# Nanobody design against a UPF0033 domain-containing protein from Thermocladium

Target, UPF0033 domain-containing protein: MSQVYEIDVKGVECPQPINAVAKELSKMPIGTQFRIITDNYVCYMMLQRLLKMLGERIDSTTEHEDAEEYEIMATRLM

Starting nanobody (both chains numbered sequentially): QVQLQESGGGLVQAGGSLRLSCAASGIKDKDNFMAWYRQTPGKQRERIAIIISDGPSFYVDSVKGRFTISRDDAKNTMYLQMNSLIPEDTAVYYCNLFFLGGPDDEEFWGRGTQVTVSS

Here is the predicted structure of the unmutated complex.
Amino acid sequence: MSQVYEIDVKGVECPQPINAVAKELSKMPIGTQFRIITDNYVCYMMLQRLLKMLGERIDSTTEHEDAEEYEIMATRLM
Amino acid sequence: QVQLQESGGGLVQAGGSLRLSCAASGIKDKDNFMAWYRQTPGKQRERIAIIISDGPSFYVDSVKGRFTISRDDAKNTMYLQMNSLIPEDTAVYYCNLFFLGGPDDEEFWGRGTQVTVSS
């Protein structure tokens, strides 16, 4: 099943989403694809650093600056 | 100036336990990641456990259920409780600190402590 796990943290100021996303990751099986959506550029950058520190693979990043929406697609490897 | 000092390594029989400590000094920010890495001869250093400030802990499969990472922020000290040790756990263990949200990716390492597990 290639269902993408969704983590929507729009409207939440940094660094609060960092712990929330980490908690969701701790529940995921290895191999799970997930998408993180935030409207905060600082969170978008910090979340990428979190994923790198955890050893997860970032598959793509998308910036919709006109909508103030940032998306990270990643795969749970650890 | 951030400095990290590991302690608690040594020789232990298989099935035994050790507790590693990483004392940190010079920490002025609360939002950080701390981790334990290990390196065996002939292999690259691997991260085995990571703990996020006020967040969950993550482990690689080979240590999950046997090792527990924790931190005492009042003492600026991170711990790794290692139970049910096996010879494959023999390695130099390193403490790692990474600041979240710094102007650069600020990362600090300890000198390492040897853990040897005899069969």

All structures and binding outcomes here come from computation, and none has been measured.

1. The first candidate carries the nanobody edits G55A, P56G, F99Y and L100Q, and is predicted to weaken binding relative to the starting design, which remains the baseline. Originally, Pro56 in CDR2 rests on target Ala22, and Leu100 in CDR3 on target Ile18 and Met46. The candidate cannot be placed reliably, so its contacts are unknown. Trading those nonpolar side chains for glycine and a polar amide is a plausible cost.

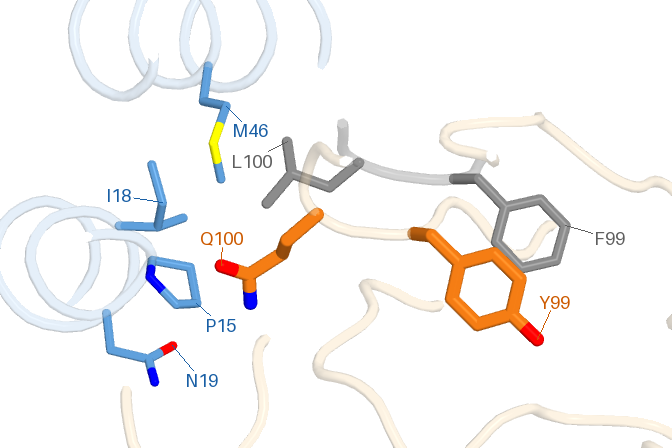
L100Q and F99Y near target Pro15, Ile18, Asn19 and Met46, with old side chains gray, new ones orange and target residues blue. The close-ups each come from a single predicted structure, whose polar contacts are dashed; the text goes by what most predictions agree on, which may be fewer bonds.

2. With D31M, F98I, F99D and D105H, predicted affinity is about unchanged, and the baseline stays. Met31 in CDR1 settles against target Pro15, and Ile98 reaches target Arg49 as well as Met53. His105 gives up the aspartate's salt bridge to Arg49, but the binder's Glu107 forms one instead. Another acid can apparently cover that charge.

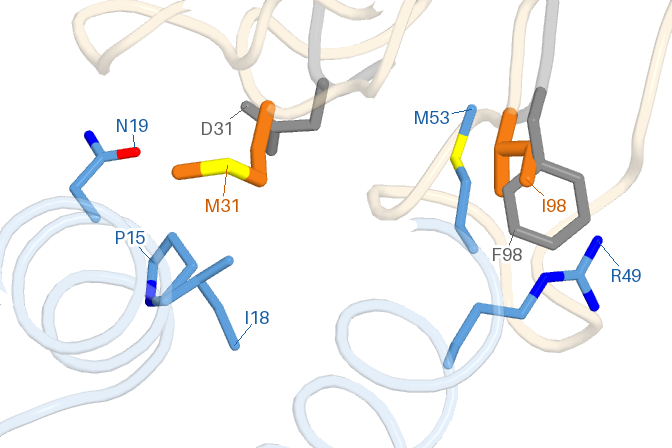
F98I and D31M beside target Pro15, Ile18, Asn19, Arg49 and Met53.

3. N32A, D54G, S57T and G102P leave the modelled interaction essentially as it was, so they are not kept. Gly54 loses the backbone hydrogen bond that Asp54 makes to target Asn19, while binder Leu100 gains contact with target Leu50. The other edited positions touch the target lightly or not at all.

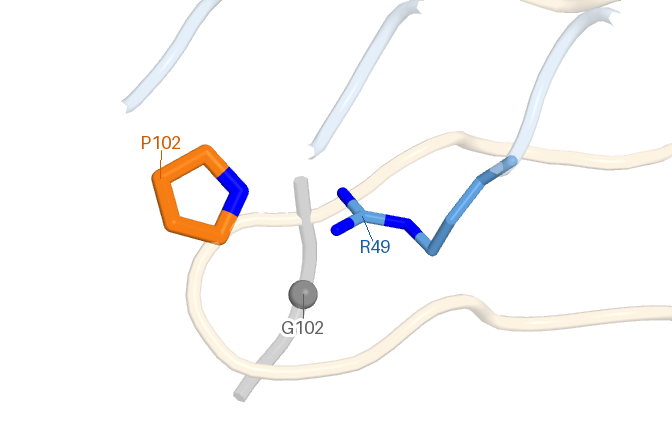
G102P next to target Arg49.

4. The combination of F98I, G102P and P103E, all in CDR3, is predicted to strengthen binding and becomes the baseline. Ile98 keeps the phenylalanine's contact with target Met53, Pro102 skims target Val42, Met46 and Arg49, and Glu103 brings a negative charge near that arginine. Elsewhere, binder Ile52, Pro56 and Leu100 gain contacts with target Ala22, Ser26 and Leu50, respectively. F98I and G102P have each appeared in a neutral candidate, so the gain may come from Glu103 or from the combination.

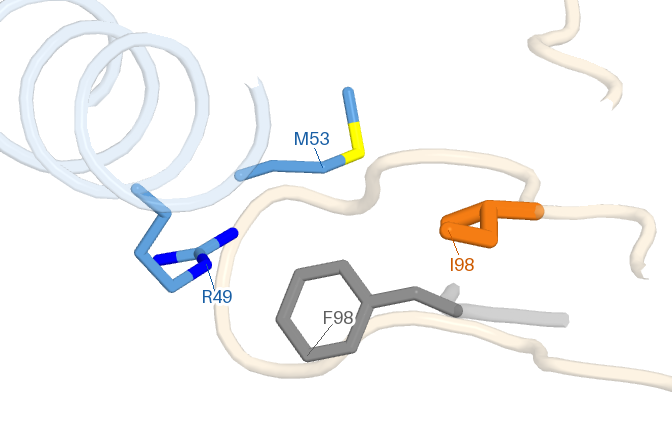
F98I with target Arg49 and Met53.

5. Next come F33N and L100M. Predicted affinity increases greatly, and both edits enter the baseline. Met100 extends the leucine's contacts with target Leu50 and Met53 to include Met46 and Arg49, as a long, flexible side chain can. In CDR1, Phe33 lies against target Ile18, Leu50 and Met53, whereas Asn33 only grazes Met53. Binder Ile52 also reaches target Leu54. Removing the ring may let the neighboring side chains seat better, but the two edits cannot be separated.

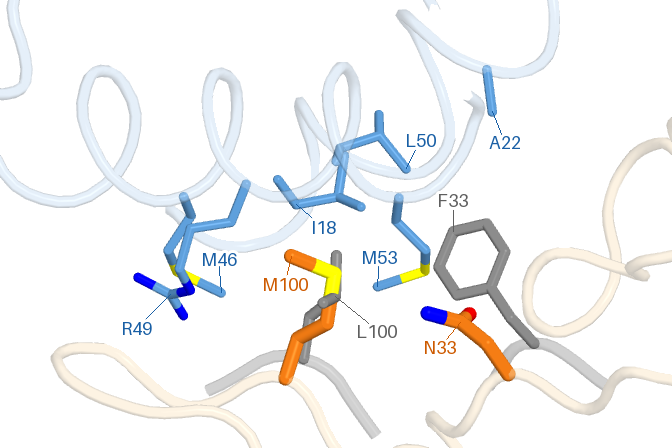
L100M and F33N among target Ile18, Ala22, Met46, Arg49, Leu50 and Met53.

6. I52L, I98L and M100Y are computed to be strongly unfavorable, and the baseline stands. There, Ile52 touches target Ala22 and Leu54, while Ile98 and Met100 share target Met53. No dependable binding mode emerges for the candidate. The replacements are all fairly hydrophobic, which suggests that shape matters too: leucine branches differently from isoleucine, and tyrosine is bulkier and stiffer than methionine.

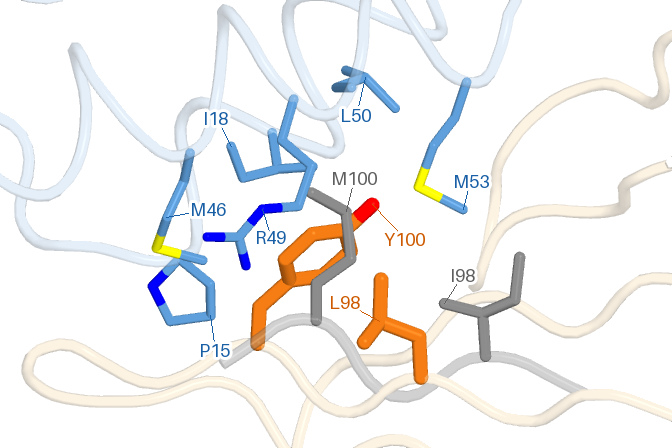
M100Y and I98L near target Pro15, Ile18, Met46, Arg49, Leu50 and Met53.

7. With P56T and D104G, the modelled interaction gets weaker, and neither is kept. Pro56 sits against target Ala22, Lys23 and Ser26, which Thr56 merely brushes. Binder Ser53 gains a hydrogen bond to target Asn19, but framework Arg47 loses both its side-chain contact and its backbone hydrogen bond with target Leu54, and binder Ile52 also leaves that leucine. Loosening there may outweigh the new bond.

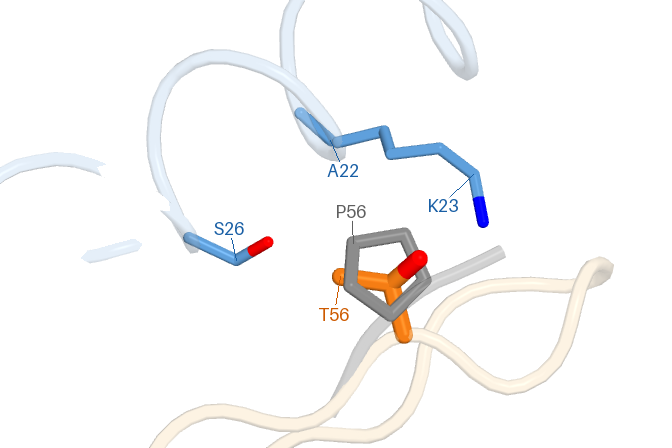
P56T facing target Ala22, Lys23 and Ser26.

8. P56I, F58G and M100K are predicted to diminish binding sharply and are discarded. In the baseline, the Phe58 ring in CDR2 spans target Ala22, Leu25, Ser26, Leu54 and Arg76. The candidate's placement is uncertain, but glycine would leave that surface uncovered, and Lys100 would put a positive charge beside target Arg49 and its hydrophobic neighbors. Either could be costly.

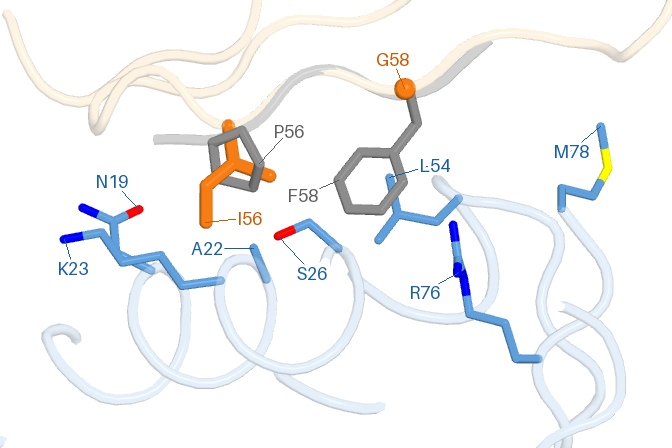
F58G and P56I, laid onto the earlier design's pose, near target Ala22, Lys23, Ser26, Leu54 and Arg76.

9. For F58L, G101P, P102I and E103Q, predicted affinity decreases steeply, leaving the baseline in place. The model finds no convincing arrangement for this complex. Leucine lacks the broad, flat face of Phe58, and proline would constrain the backbone where Gly101 hydrogen-bonds to target Arg49. Gln103 also removes a negative charge near that arginine, so there are several possible causes.

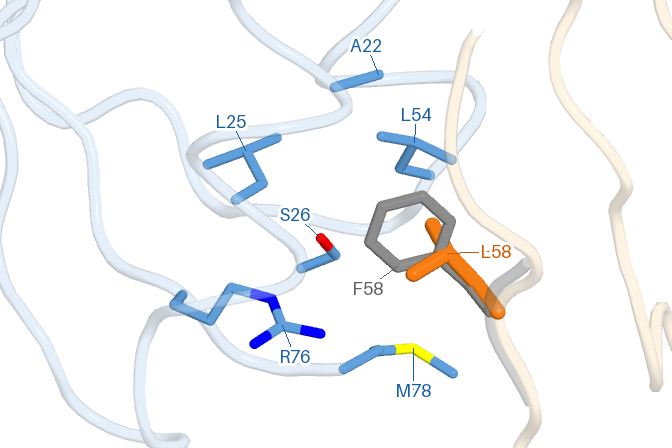
F58L, laid onto the earlier design's pose, with target Ala22, Leu25, Ser26, Leu54 and Arg76.

10. D54N, M100P and D104E make the modelled interaction much weaker and are dropped. Where Met100 covers target Met46, Arg49, Leu50 and Met53, Pro100 only grazes Met46. Asn54 still hydrogen-bonds to target Asn19, and binder Ser53 and Glu103 add backbone hydrogen bonds to target Asn19 and Arg49, respectively. These polar gains seem unable to replace the lost hydrophobic contact.

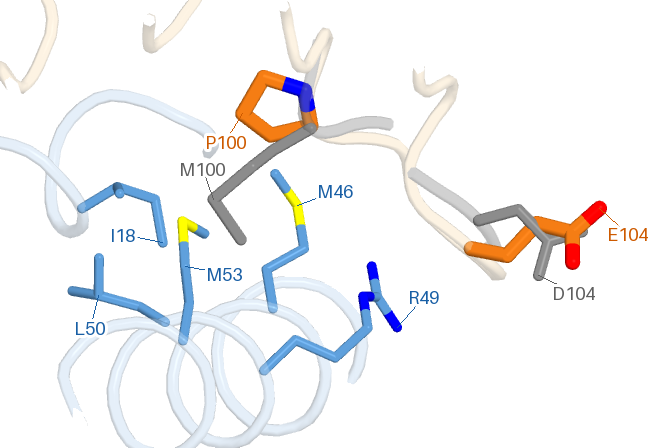
M100P and D104E near target Ile18, Met46, Arg49, Leu50 and Met53.

11. Pairing F58Y with D105P is predicted to weaken binding severely, so the baseline holds. The candidate has no trustworthy position on the target. Tyrosine adds a hydroxyl that may be hard to accommodate near target Leu25 and Leu54. Proline removes the Asp105 salt bridge to target Arg49 and restricts CDR3, possibly preventing the kind of compensation seen in candidate 2.

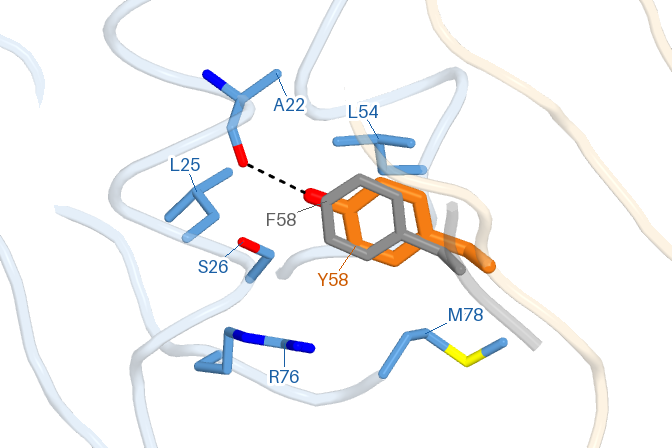
F58Y beside target Ala22, Leu25, Ser26, Leu54 and Arg76.

12. The set N33S, F58V and D105R is computed to be highly unfavorable and is not adopted. Its contacts cannot be read with confidence. Valine is probably too short to cover the surface under Phe58, and Arg105 replaces an attraction to target Arg49 with likely repulsion. Asn33 has little contact to lose, making it a less obvious cause.

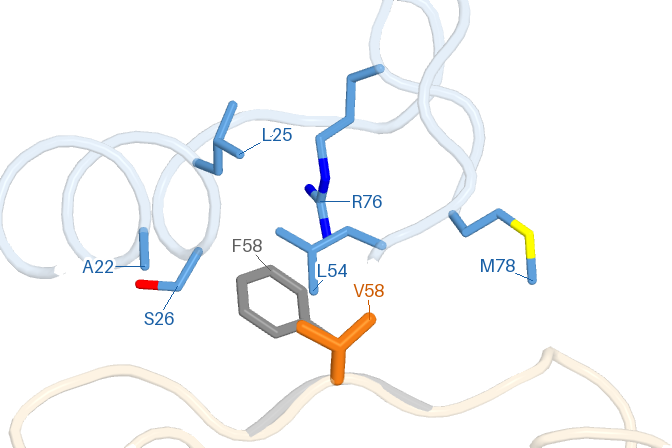
F58V, laid onto the earlier design's pose, near target Ala22, Leu25, Ser26, Leu54 and Arg76.

13. Predicted affinity decreases with I52V and D104K, and the baseline is retained. The shorter Val52 keeps target Ala22 but no longer reaches target Leu54. Binder Phe58 loses Ala22, and framework Val60 loses target Met78. Lys104, like the aspartate, is only marginally in touch with target Arg49, although the reversed charge could add to the cost of thinner packing.

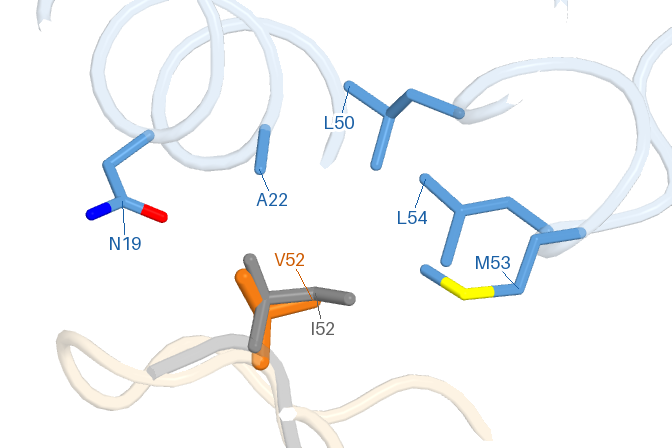
I52V with target Asn19, Ala22, Leu50, Met53 and Leu54.

14. D54N and G55S are predicted to diminish binding and are left behind. The Asp54 hydrogen bond to target Asn19 disappears, and binder Pro56 slips off target Ser26. Ser55 stays at the fringe of target Lys23, as the glycine does. Since Asn54 can bond to Asn19 in candidate 10, the loss may reflect a changed CDR2 turn more than the amide itself.

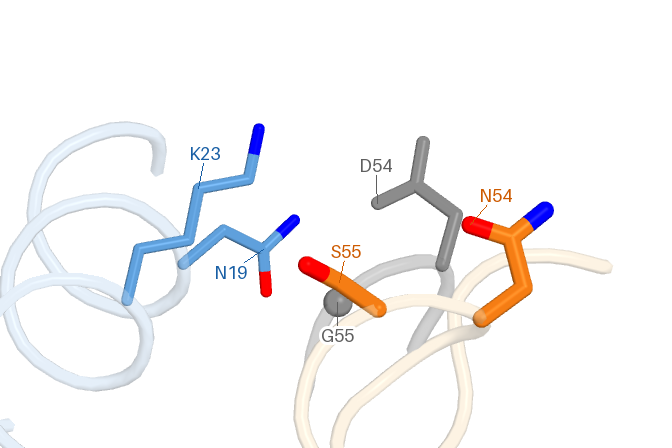
G55S and D54N near target Asn19 and Lys23.

15. Together, D54G, P56V, M100L and G101S are predicted to boost binding, and this candidate becomes the baseline. Gly54 hydrogen-bonds to target Asn19 through the backbone, and Val56 holds target Ala22 and Lys23. Leu100 keeps target Arg49, Leu50 and Met53, while binder Pro102 takes over Met46 and Asn33 closes onto Met53. Several contacts are lost, including the Gly101 hydrogen bond to Arg49 and that of binder Ile52 with target Leu54. The contacts do not clearly explain the gain, and no edit is isolated.

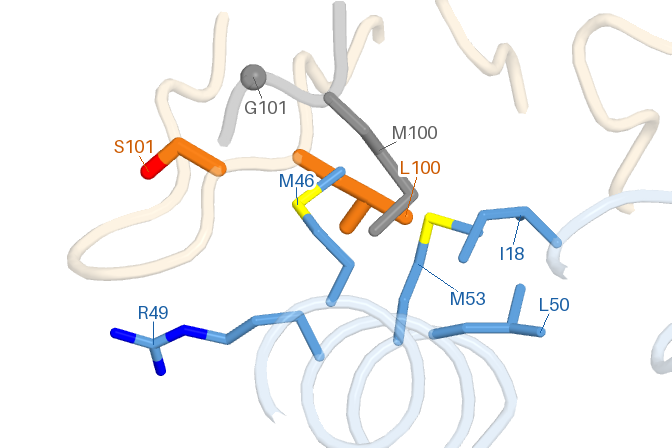
M100L and G101S among target Ile18, Met46, Arg49, Leu50 and Met53.

16. With S53T, G54R, F58H and L100I, the modelled interaction gets far weaker, and the baseline is unchanged. The complex is too uncertain to inspect. Histidine offers a smaller, more polar ring than Phe58, isoleucine branches closer to the backbone than Leu100, and a large arginine could disturb the turn that meets target Asn19.

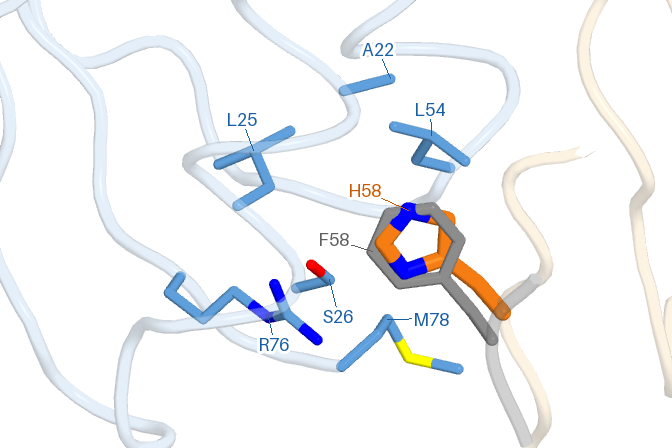
F58H beside target Ala22, Leu25, Ser26, Leu54 and Arg76.

17. D31Y and D104W are computed to be unfavorable and are not carried forward. Tyr31 loses the aspartate's faint contact with target Pro15, and Trp104 remains at the edge of target Arg49. So little changes that the contacts do not explain the result, though removing negative charge near Arg49 may contribute.

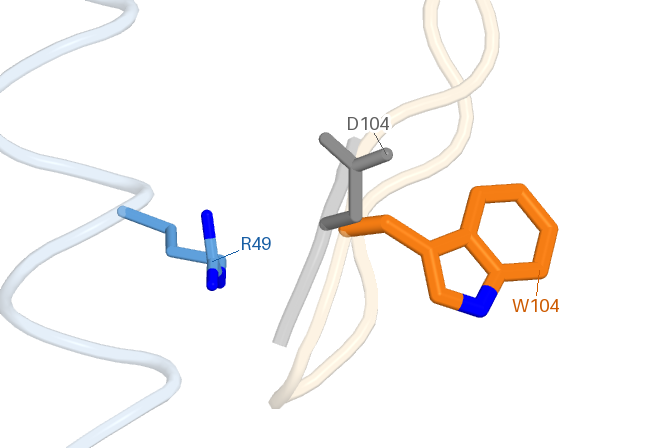
D104W next to target Arg49.

18. L100V and E103Q are predicted to weaken binding greatly, so the baseline stays. Val100 loses the leucine's hold on target Arg49, Leu50 and Met53 and only brushes Met46. Gln103 drifts from Arg49, and the Gly54 hydrogen bond to target Asn19 goes, although binder Pro102 gains target Val42. Valine appears too short here, and the lost charge may compound that.

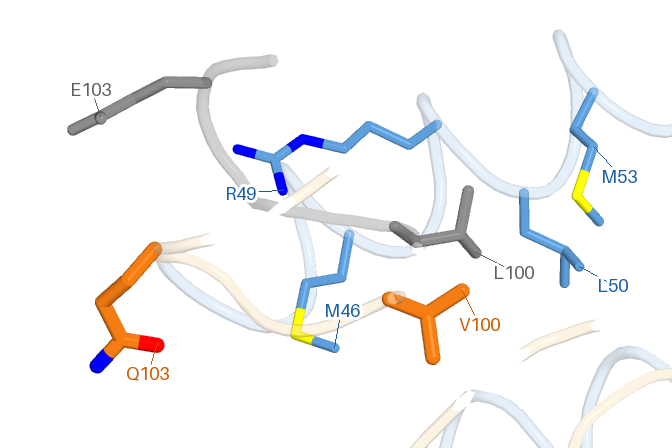
L100V and E103Q near target Met46, Arg49, Leu50 and Met53.

The best design overall is candidate 15, which is predicted to bind far more strongly than the start and has a confidently modelled interface. It carries F33N, D54G, P56V, F98I, G101S, G102P and P103E, with position 100 back at leucine.

Final nanobody: QVQLQESGGGLVQAGGSLRLSCAASGIKDKDNNMAWYRQTPGKQRERIAIIISGGVSFYVDSVKGRFTISRDDAKNTMYLQMNSLIPEDTAVYYCNLIFLSPEDDEEFWGRGTQVTVSS

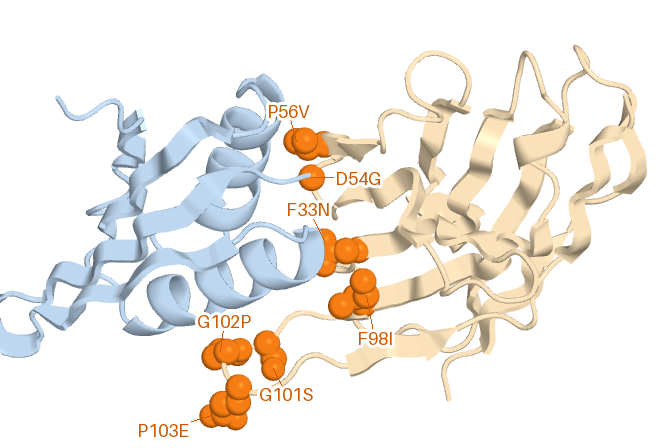
The whole final complex, with the target pale blue, the binder pale orange and side chains that differ from the start as orange spheres.

The predictions favor a binder that covers the target's helical hydrophobic surface around Leu50, Met53 and Leu54. Binder position 100 does best with leucine or methionine, supported by Ile98, Ile50 and a modestly sized Asn33. Framework Arg47 secures this region through hydrogen bonds to the backbone of target Met53 and Leu54.

On the neighboring helix, the predictions favor Phe58 across target Ala22, Leu25 and Ser26, with its ring also reaching Leu54 and Arg76. Every candidate that replaces it loses a reliable binding mode, although each has other edits too. Ile52 and a compact nonpolar residue at 56, proline or valine, add coverage of Ala22. Binder position 54 can meet target Asn19 with its backbone alone.

Target Arg49 appears to prefer an acidic CDR3, with Asp105 as its salt-bridge partner and Glu103 and Asp104 nearby. Since edits always come in groups, the cautions are inferences: avoid replacing Phe58, putting short, polar, aromatic or beta-branched residues at 100, bringing positive charge near Arg49, or trading hydrophobic coverage for extra hydrogen bonds.